# Reading a nanobody interface on a Blastococcus endonuclease domain

The target is an endonuclease domain-containing protein from Blastococcus, and the sequence used here may be just one domain of it. The binder is a 121-residue nanobody (VHH).

Target sequence: MPVTSALRTAWDVAALESLGTAVSALDAMVRAGSVDQAALDSMVRSGAGRWGVTRVRRAVGLIDPRAASPPESRVRVALVMAGLQPVLQYEIETHEGLVHVDLAFPEARLAVEYEGAYHFEEDQIVRDDARYARLRRAGWTVIRLSAADLRDLDAVVARIRAALA

Starting nanobody: QVQLQESGGGLVQAGGSLRLSCAASGRISLNTIMGWYRQAPGKERELVATILSFGYTNYADSVRGRFTIARDNAKNTVYLQMNSLNPEDTAVYYCNAGPVYRSPRTTYNYWGQGTQVTVSS

Co-folded model of the target and the binder:
Amino acid sequence: MPVTSALRTAWDVAALESLGTAVSALDAMVRAGSVDQAALDSMVRSGAGRWGVTRVRRAVGLIDPRAASPPESRVRVALVMAGLQPVLQYEIETHEGLVHVDLAFPEARLAVEYEGAYHFEEDQIVRDDARYARLRRAGWTVIRLSAADLRDLDAVVARIRAALA
Amino acid sequence: QVQLQESGGGLVQAGGSLRLSCAASGRISLNTIMGWYRQAPGKERELVATILSFGYTNYADSVRGRFTIARDNAKNTVYLQMNSLNPEDTAVYYCNAGPVYRSPRTTYNYWGQGTQVTVSS
């Protein structure tokens, strides 16, 4: 398979960046359509770009372009590498309608949400608070992660693991 | 469509060893986790071990140190080396293949037919 410049860039990112960063970038590239996931699979299997293939295989094995943001990708990867299996794109049925969450452990009724670095717009703050209140009324535990929390993903995993106990 | 075929089960004395194999027909993506589960009579199916396409493994506490999972991507085959077997390991062992990340809309989750492992005391 011919190697495009986008495919070469994806390889270089996957080979050179930390795992969470690499997966985040690959998720975004595949979601945007600049790189084909099947082409990445083929390139890894054939050994194309042989330098760094071990790191690239790891990153490609963990992509999921449904991730809406880099923080979501990073948390998801950390959870899988800790032996946990989050459910993606989960919809929670409540008395007040469906609530969509990006990461869930339904058997434990646990949702994990990333809050952007900030959001000062009143409409968004009100919708977020109402959304979390609906989840809690439906019997769900919600772990809300900040940008600061993501500086220590081991601590995030430990917090989630404790909530699953 | 992927089909999983287990082999290698049987009767073994306590303290012995067995090696299970699971061959997958069809294409297995790099985003596929493979593994072994087991079900003893009257009990729920439980995780034994999993392995990601790049070799990262996870084990149930009850088998850690005694069982080793391995994956040959070229042959689409996963193996379970079971050492120091005891009667509590007696179960039907099932091969599983599915996505690394679960989703209500994810369509594939494949199971083999199972292979019996019996450990006599």
């Amino acid at each position: 398979m011919p190697v495009t410049s986008a495919l070469r860039t994806a390889w270089d990112v996957a080979a050179l960046e930390s795992l969470g960063t690499a997966v985040s970038a690959l998720d975004a590239m595949v979601r945007a359509g600049s790189v084909d996931q099947a082409a990445l699979d083929s390139m890894v299997r054939s050994g194309a770009g042989r330098w760094g293939v071990t790191r690239v295989r790891r990153a490609v094995g963990l992509i999921d372009p449904r991730a809406a943001s880099p923080p979501e990708s990073r948390v998801r990867v950390a959870l899988v590498m800790a032996g946990l299996q989050p459910v993606l794109q989960y919809e929670i049925e409540t008395h007040e309608g469906l609530v969509h969450v990006d990461l869930a452990f339904p058997e434990a009724r646990l949702a994990v949400e990333y809050e952007g670095a900030y959001h000062f717009e009143e409409d968004q703050i009100v919708r977020d608070d109402a959304r979390y209140a609906r989840l809690r009324r439906a019997g769900w535990t919600v772990i809300r992660l900040s940008a600061a929390d993501l500086r220590d993903l081991d601590a995030v995993v430990a917090r989630i693991r404790a909530a699953l106990a | 469509q992927v089909q999983l075929q287990e082999s290698g089960g049987g009767l073994v004395q306590a303290g012995g060893s067995l090696r299970l194999s699971c061959a997958a027909s069809g294409r297995i993506s790099l985003n596929t986790i493979m593994g072994w589960y087991r079900q003893a009579p009257g009990k729920e199916r439980e995780l034994v071990a999993t392995i990601l396409s790049f070799g990262y493994t996870n084990y149930a506490d009850s088998v850690r140190g005694r069982f080793t999972i391995a994956r040959d991507n070229a042959k689409n085959t996963v193996y379970l080396q079971m050492n120091s077997l005891n009667p509590e390991d007696t179960a039907v062992y099932y091969c599983n293949a599915g996505p690394v990340y679960r989703s209500p809309r994810t369509t594939y989750n494949y199971w083999g037919q199972g292979t019996q492992v019996t450990v006599s005391s």

The site spans helical residues of the target, including Gln37 to Arg45, Arg57 to Leu62 and Glu72 to Ala82, along with loop residues around Asp64 and Leu88. It mixes nonpolar side chains with charged ones, many of them arginines. The nanobody meets it with all three binding loops, CDR1, CDR2 and CDR3. Numbering runs sequentially along each chain and follows no antibody scheme.

Every structure and every change in binding described here comes from computation, with nothing measured. Each candidate is built on the running best, initially the starting nanobody, and compared with it. Mutations are always in the binder.

## 1. I28V

Ile28, in CDR1, hydrogen bonds through its backbone to the target's Arg45. With valine here, the candidate ranks about the same and is not carried forward. The bond survives, as expected of a backbone contact that should depend little on one methyl group.

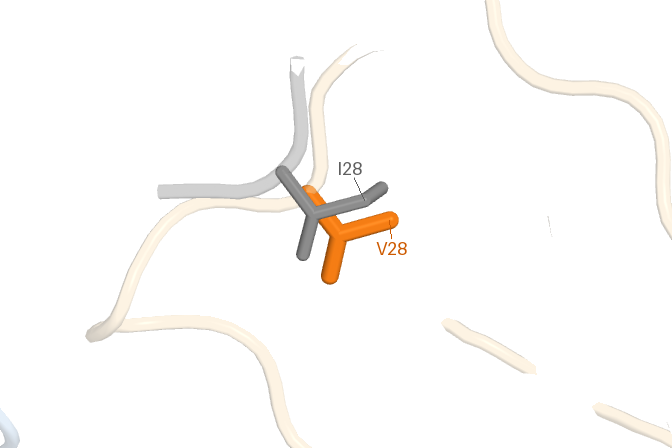
Close-up of I28V, with the old side chain gray and the new one orange; target residues, blue in these views, are too distant to appear here. Here and below, any dashes link polar atoms that lie close in one sampled model; the discussion ignores those that don't recur across predictions.

## 2. L30F/F54Y

Leu30, in CDR1, rests against the target's Asp41, Val44, Arg45 and Val60. Phe54, in CDR2, lies against the target's Arg57, Arg58, Leu62 and Met81. Enlarging both gives a candidate that ranks far worse. No reliable binding geometry emerges, so there are no new contacts to inspect. Crowding is plausible, but this pair cannot tell us which mutation is responsible.

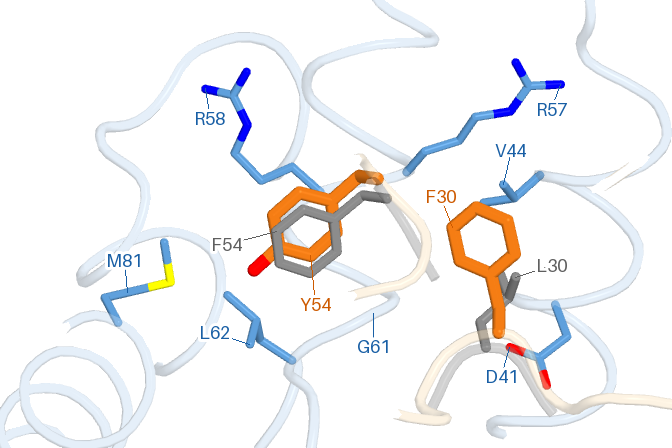
Close-up of L30F/F54Y with target residues including Asp41, Val44, Arg57, Leu62 and Met81.

## 3. R102A

Arg102, in CDR3, makes backbone-to-backbone hydrogen bonds with the target's Pro86 and Leu88, touches its Val87 and forms a salt bridge with its Glu107. Trimming it to alanine makes the modelled interaction stronger, and R102A enters the running best.

Ala102 keeps only the backbone bond to Leu88. In return, binder Asn31 gains contact with target Ile63, and the backbone of binder Asn73 bonds to target Arg45. Perhaps losing the long side chain lets the whole nanobody settle differently. An exposed salt bridge can be worth little, since water already solvates both charges well.

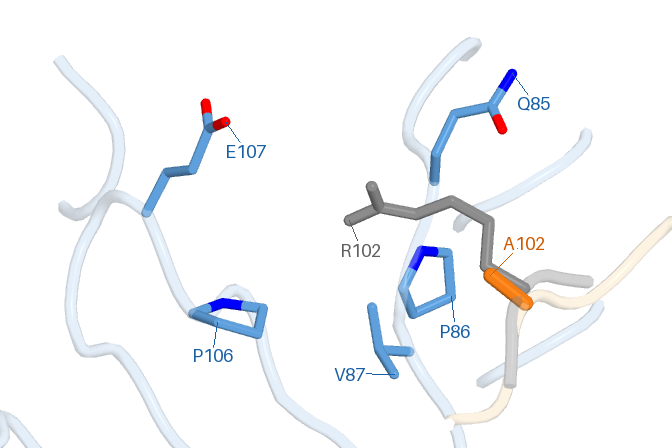
Close-up of R102A with the target's Gln85, Pro86, Val87 and Glu107.

## 4. L52I

In the running best, Leu52 of CDR2 only grazes the target's Leu62 and Val80. Its isomer isoleucine ranks worse. Ile52 brushes the same residues and the target's Gly61, so the contacts offer little explanation. Branching closer to the backbone may suit this loop less well.

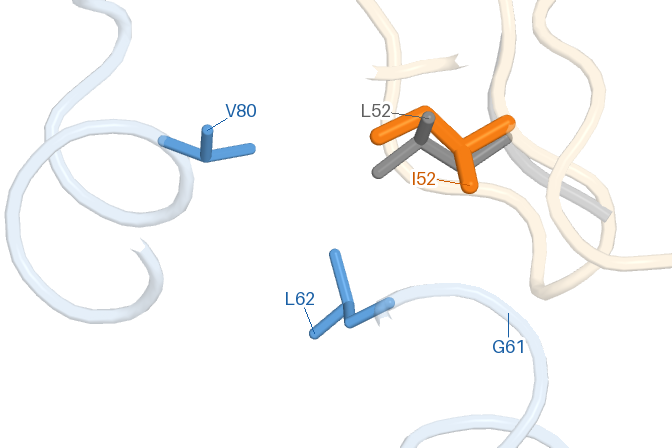
Close-up of L52I with the target's Gly61, Leu62 and Val80.

## 5. F54Y

This candidate adds just a hydroxyl to Phe54, whose ring sits among the target's Arg57, Arg58, Gly61, Leu62 and Met81. The modelled interaction gets much weaker, and the nanobody has no dependable placement. The pocket may lack either room or a hydrogen-bond partner for the hydroxyl. F54Y alone could therefore account for candidate 2, leaving the effect of L30F unknown.

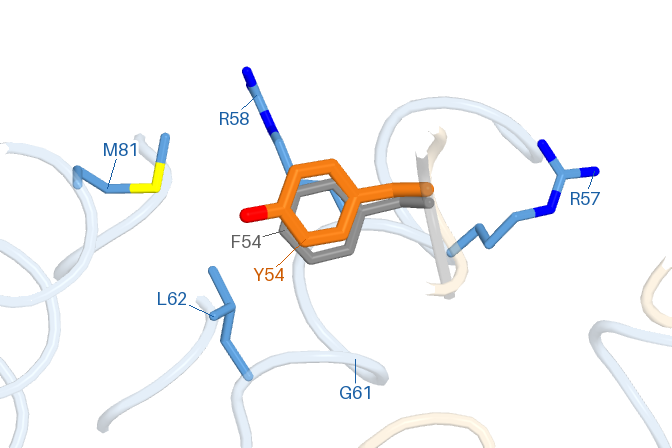
Close-up of F54Y with the target's Arg57, Arg58, Gly61, Leu62 and Met81.

## 6. F54D

Here a small, negatively charged aspartate replaces the Phe54 ring beside the target's Arg57 and Arg58, Leu62 and Met81. The candidate ranks worse.

Asp54 touches both arginines and forms a salt bridge with Arg58, but gives up Gly61, Leu62 and Met81. Binder Tyr56 and Asn58 gain contacts, while binder Leu30 and Asn31 lose hydrogen bonds. The charge pairing seems to preserve a binding geometry without repaying the lost nonpolar contact.

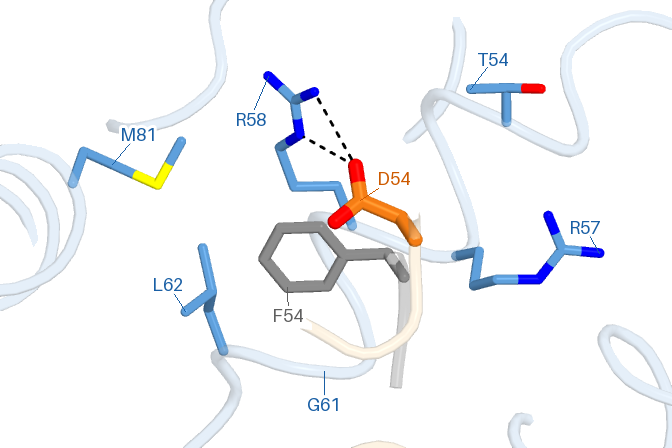
Close-up of F54D with target residues including Arg57, Arg58, Leu62 and Met81.

## 7. V100L

Val100, in CDR3, leans on the target's Val80. Lengthening it to leucine makes the modelled interaction weaker. Leu100 reaches the target's Leu62 as well as Val80, but binder Asn31 loses its contact with target Ile63, and binder Ser103 no longer nestles against target Leu88. The extra bulk may nudge the loops out of position, so a local gain can be a net loss.

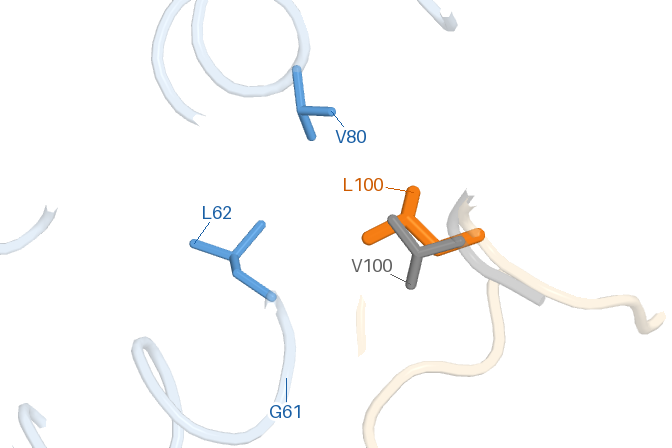
Close-up of V100L with the target's Gly61, Leu62 and Val80.

## 8. F54L

Leucine keeps position 54 hydrophobic but removes the ring that contacts the target's Arg57, Arg58, Gly61, Leu62 and Met81. This candidate ranks far worse, and its position on the target is uncertain. Hydrophobicity alone appears insufficient: a flat aromatic face probably fits against the arginine side chains in a way that a branched one cannot.

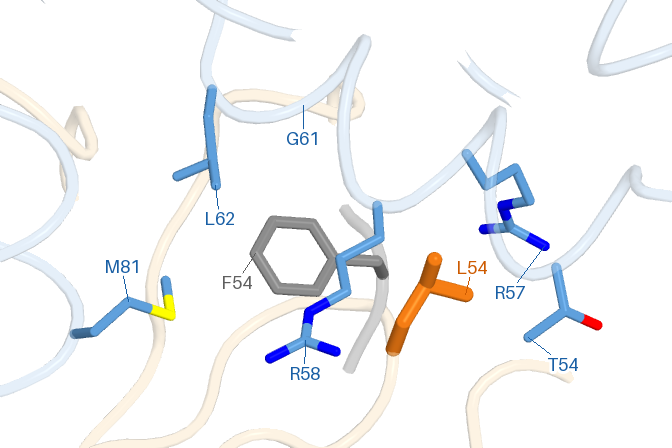
Close-up of F54L with target residues including Arg57, Arg58, Leu62 and Met81.

## 9. I33L

Ile33, in CDR1, has no persistent contact with the target. Exchanging it for leucine leaves the ranking essentially unchanged, and the running best keeps isoleucine. Leu33 makes no lasting contact either, consistent with a conservative swap outside the working interface.

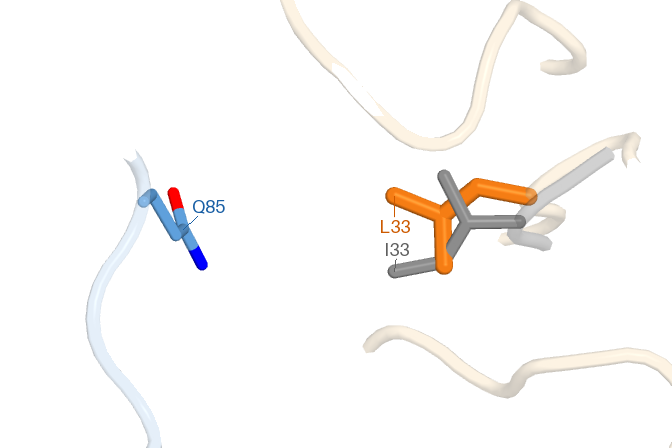
Close-up of I33L with the target's Gln85.

## 10. Y101F

Tyr101, in CDR3, lies among the target's Leu62, Asp64, Arg76, Val80 and Leu88, and hydrogen bonds to Arg76 and the Leu62 backbone. Without its hydroxyl, the candidate ranks better, so Y101F joins R102A in the running best.

Phe101 keeps the same neighbors and trades those bonds for one from its backbone to the target's Arg66. Binder Asn31 fits closer to target Gln37, while binder Val100 eases away from target Val80 and binder Ser103 loses its bond to Arg66. The ring seems to be what matters, and the hydroxyl's bonds may not have repaid the cost of taking it out of water.

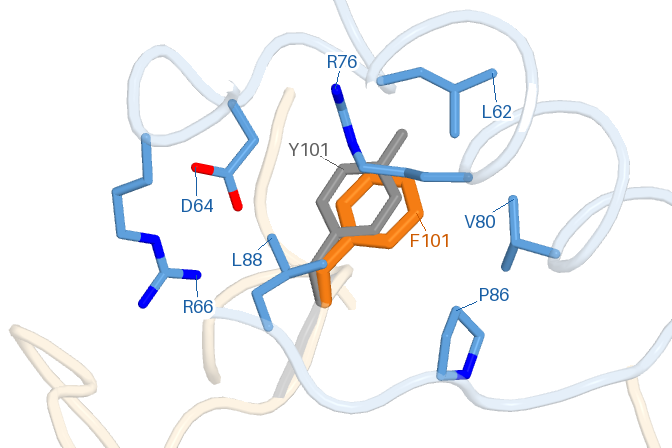
Close-up of Y101F with target residues including Leu62, Asp64, Arg66, Arg76 and Val80.

## 11. V100L

The leucine substitution returns, now beside Phe101, where Val100 only skims the target's Gly61, Leu62, Val80 and Gln85. This time the modelled interaction gets much weaker.

Leu100 presses against Leu62, and binder Ser103 regains its bond to target Arg66. However, binder Arg27, Asn31 and Ser103 lose close contact with target Arg45, Gln37 and Leu88, respectively. In both backgrounds, leucine appears to disturb contacts well beyond its own position.

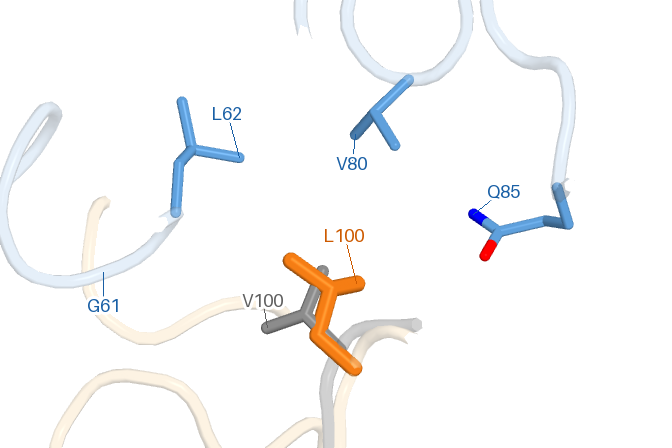
Close-up of V100L with the target's Gly61, Leu62, Val80 and Gln85.

## 12. N58D

Asn58, in CDR2, makes only glancing contact with the target's Gln85. Aspartate, similar in shape but negatively charged, ranks far worse. Asp58 has no stable partner on the target, and the only other change is that binder Ser103 again bonds to target Arg66. These contacts do not explain so large a drop, though an unpaired charge near the interface could contribute.

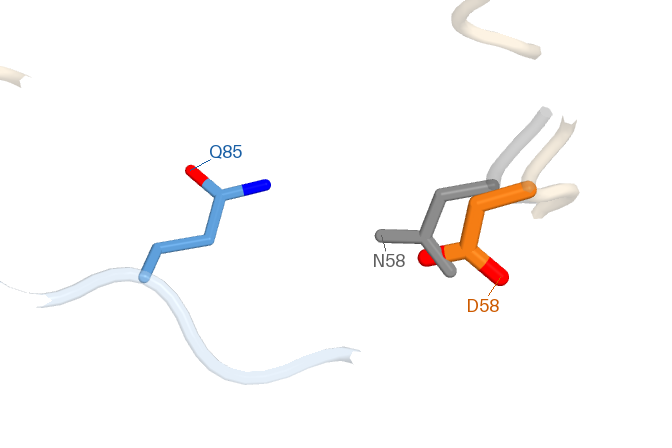
Close-up of N58D with the target's Gln85.

## 13. F54K

A flexible, positively charged lysine replaces Phe54 next to the target's Arg57, Arg58, Gly61, Leu62 and Met81. The result ranks far worse, with no trustworthy model of the complex. Lysine probably pays twice, losing the ring's fit and bringing a like charge toward the arginines. That reading agrees with the milder penalty for aspartate.

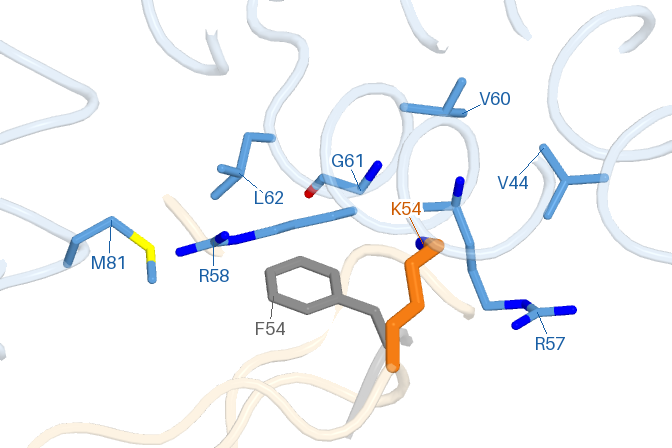
Close-up of F54K with target residues including Arg57, Arg58, Leu62 and Met81.

## 14. R27Q/S103Y

Arg27, in CDR1, touches the target's Arg45, placing positive charges side by side. Ser103, in CDR3, contacts the target's Leu88 and hydrogen bonds to its backbone. With glutamine and tyrosine in their places, the modelled interaction gets stronger, and both mutations enter the running best.

Neutral Gln27 has only faint contact with Arg45. Tyr103 spreads across the target's Asp64, Arg66, Glu72, Leu88 and Gln89, and hydrogen bonds to Glu72. Its neighbors adjust: binder Phe101 exchanges target Leu88 for Val77, binder Ala102 meets target Val87, and binder Pro104 shifts from target Tyr90 to Gln89. Less repulsion and broader contact could both help, but the pair does not reveal each one's share.

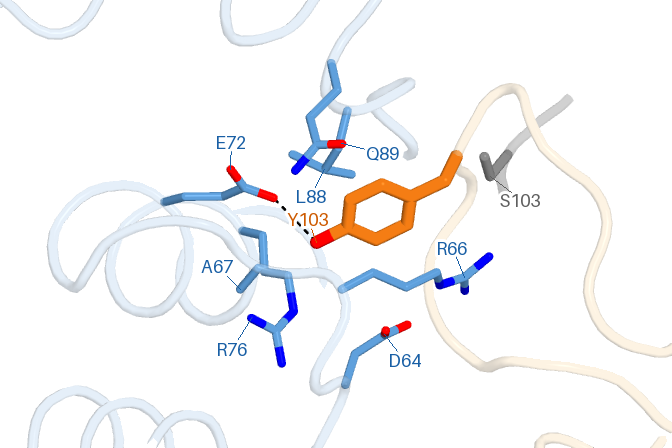
Close-up of S103Y with target residues including Asp64, Arg66, Glu72, Leu88 and Gln89.

## 15. L30I/S53Q

Leu30 sits against the target's Asp41, Val44 and Arg45, with a backbone hydrogen bond to Asp41. Ser53, in CDR2, just reaches the target's Gly61. Changing them to isoleucine and glutamine yields a candidate that ranks far worse.

Ile30 loses Arg45 and the bond to Asp41 while picking up the target's Val60, and Gln53 merely brushes Arg45. Binder Asn31 moves its bonding from the backbone of target Ile63 to that of Val60 and Gly61, and binder Phe54 loses target Arg58. This suggests that CDR1 and CDR2 have shifted, although either mutation could be the cause.

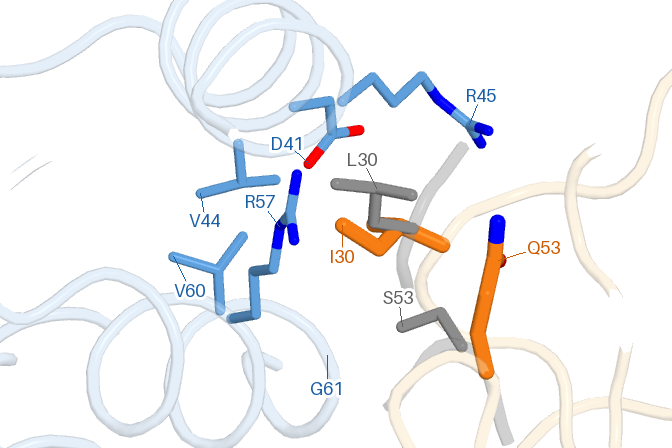
Close-up of L30I/S53Q with target residues including Asp41, Val44, Arg45, Val60 and Gly61.

## 16. Y103F

Tyr103 covers the target's Asp64, Arg66, Leu88 and Gln89 and hydrogen bonds to its Glu72. Removing the hydroxyl makes the modelled interaction weaker.

Phe103 keeps the other contacts but loses Glu72. Binder Phe101 also loses target Val77 and its backbone bond to Arg66, while it and binder Pro104 return to target Leu88 and Tyr90, respectively. The bond to Glu72 probably helps position the loop. Compare candidate 10: the same chemical change has opposite effects at positions 101 and 103, perhaps because a charged carboxylate is an especially good partner for a hydroxyl.

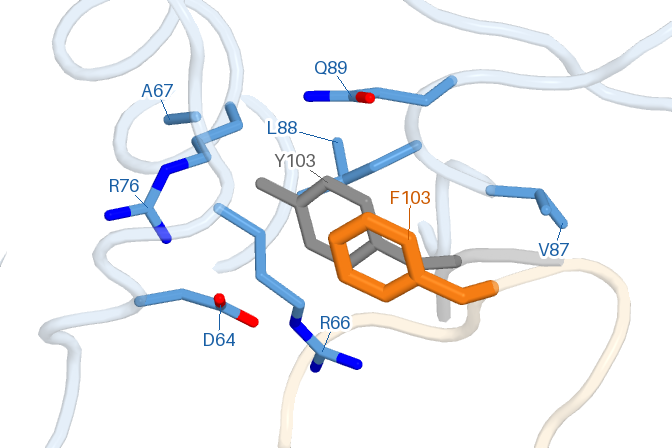
Close-up of Y103F with target residues including Asp64, Arg66, Leu88 and Gln89.

## 17. F54G/P99Y

Glycine removes the Phe54 side chain from among the target's Arg57, Arg58, Gly61, Leu62 and Met81. Tyrosine replaces Pro99, a CDR3 residue in light contact with the target's Arg66. Together they rank far worse, and no convincing bound arrangement is found. Emptying the pocket is a likely cause given the other substitutions at 54, but losing proline's rigidity may matter too.

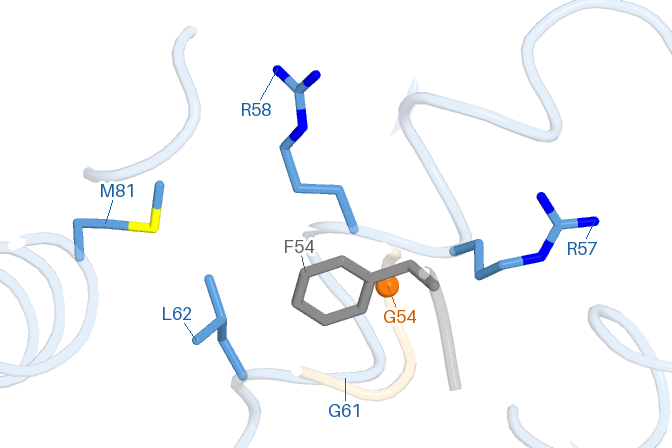
Close-up of F54G with the target's Arg57, Arg58, Gly61, Leu62 and Met81.

## 18. N31L/F54I

Asn31, in CDR1, touches the target's Gly61 and hydrogen bonds to its Gln37 and the Ile63 backbone. It becomes leucine, while Phe54, still against the target's arginine pair, Gly61, Leu62 and Met81, becomes isoleucine. The modelled interaction gets much weaker, and the nanobody cannot be placed with confidence. Leucine's side chain cannot make asparagine's hydrogen bonds and isoleucine lacks a ring, so either loss might suffice.

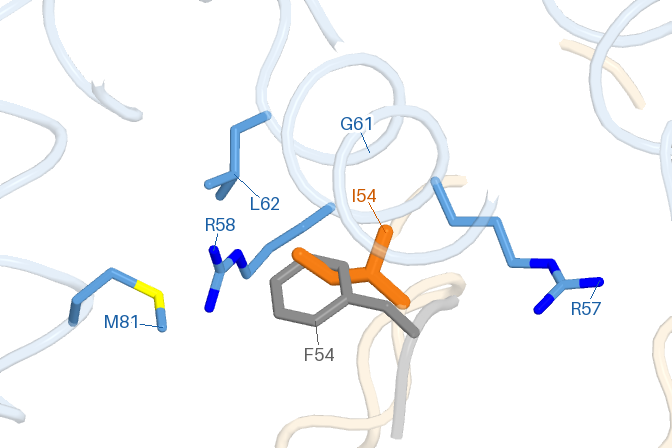
Close-up of F54I, laid onto the earlier design's pose, with the target's Arg57, Arg58, Gly61, Leu62 and Met81.

## The resulting design

The best design overall is candidate 14, which carries R27Q/Y101F/R102A/S103Y. It ranks far better than the starting nanobody, and its interface is predicted with confidence.

Final nanobody: QVQLQESGGGLVQAGGSLRLSCAASGQISLNTIMGWYRQAPGKERELVATILSFGYTNYADSVRGRFTIARDNAKNTVYLQMNSLNPEDTAVYYCNAGPVFAYPRTTYNYWGQGTQVTVSS

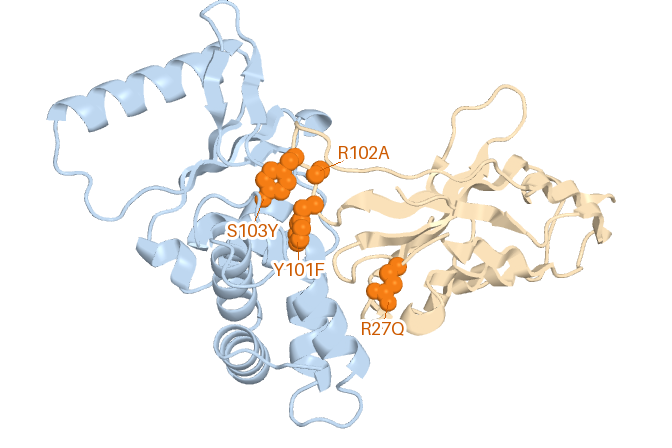
The whole final complex, with the target pale blue, the binder pale orange and the side chains that differ from the start as orange spheres.

## What this target wants from a binder

The predictions favor an interface built on three aromatic binder residues. Phe54 fills the pocket formed by the target's Arg57, Arg58, Leu62 and Met81, and no replacement tried matches it. Position 101 does better with phenylalanine than tyrosine against the target's Leu62, Arg76 and Val80. Position 103 does better with tyrosine than phenylalanine, apparently because its hydroxyl reaches the target's Glu72. Between them, a small alanine at 102 beats arginine while keeping the backbone bond to the target's Leu88.

In support, binder Leu30 lies along the target's Asp41 to Arg45 stretch, polar Asn31 bonds to target Gln37 and Ile63, and Tyr56 holds target Met81. A neutral residue at binder position 27 looks compatible with target Arg45. These preferences are less certain, because none was tested alone.

The predictions argue against replacing binder Phe54, enlarging Val100 to leucine, swapping Leu52 for isoleucine or putting aspartate at 58, while conservative changes at 28 and 33 make little difference. Overall, they favor well-fitted rings and selectively placed polar groups over simply adding contacts or salt bridges.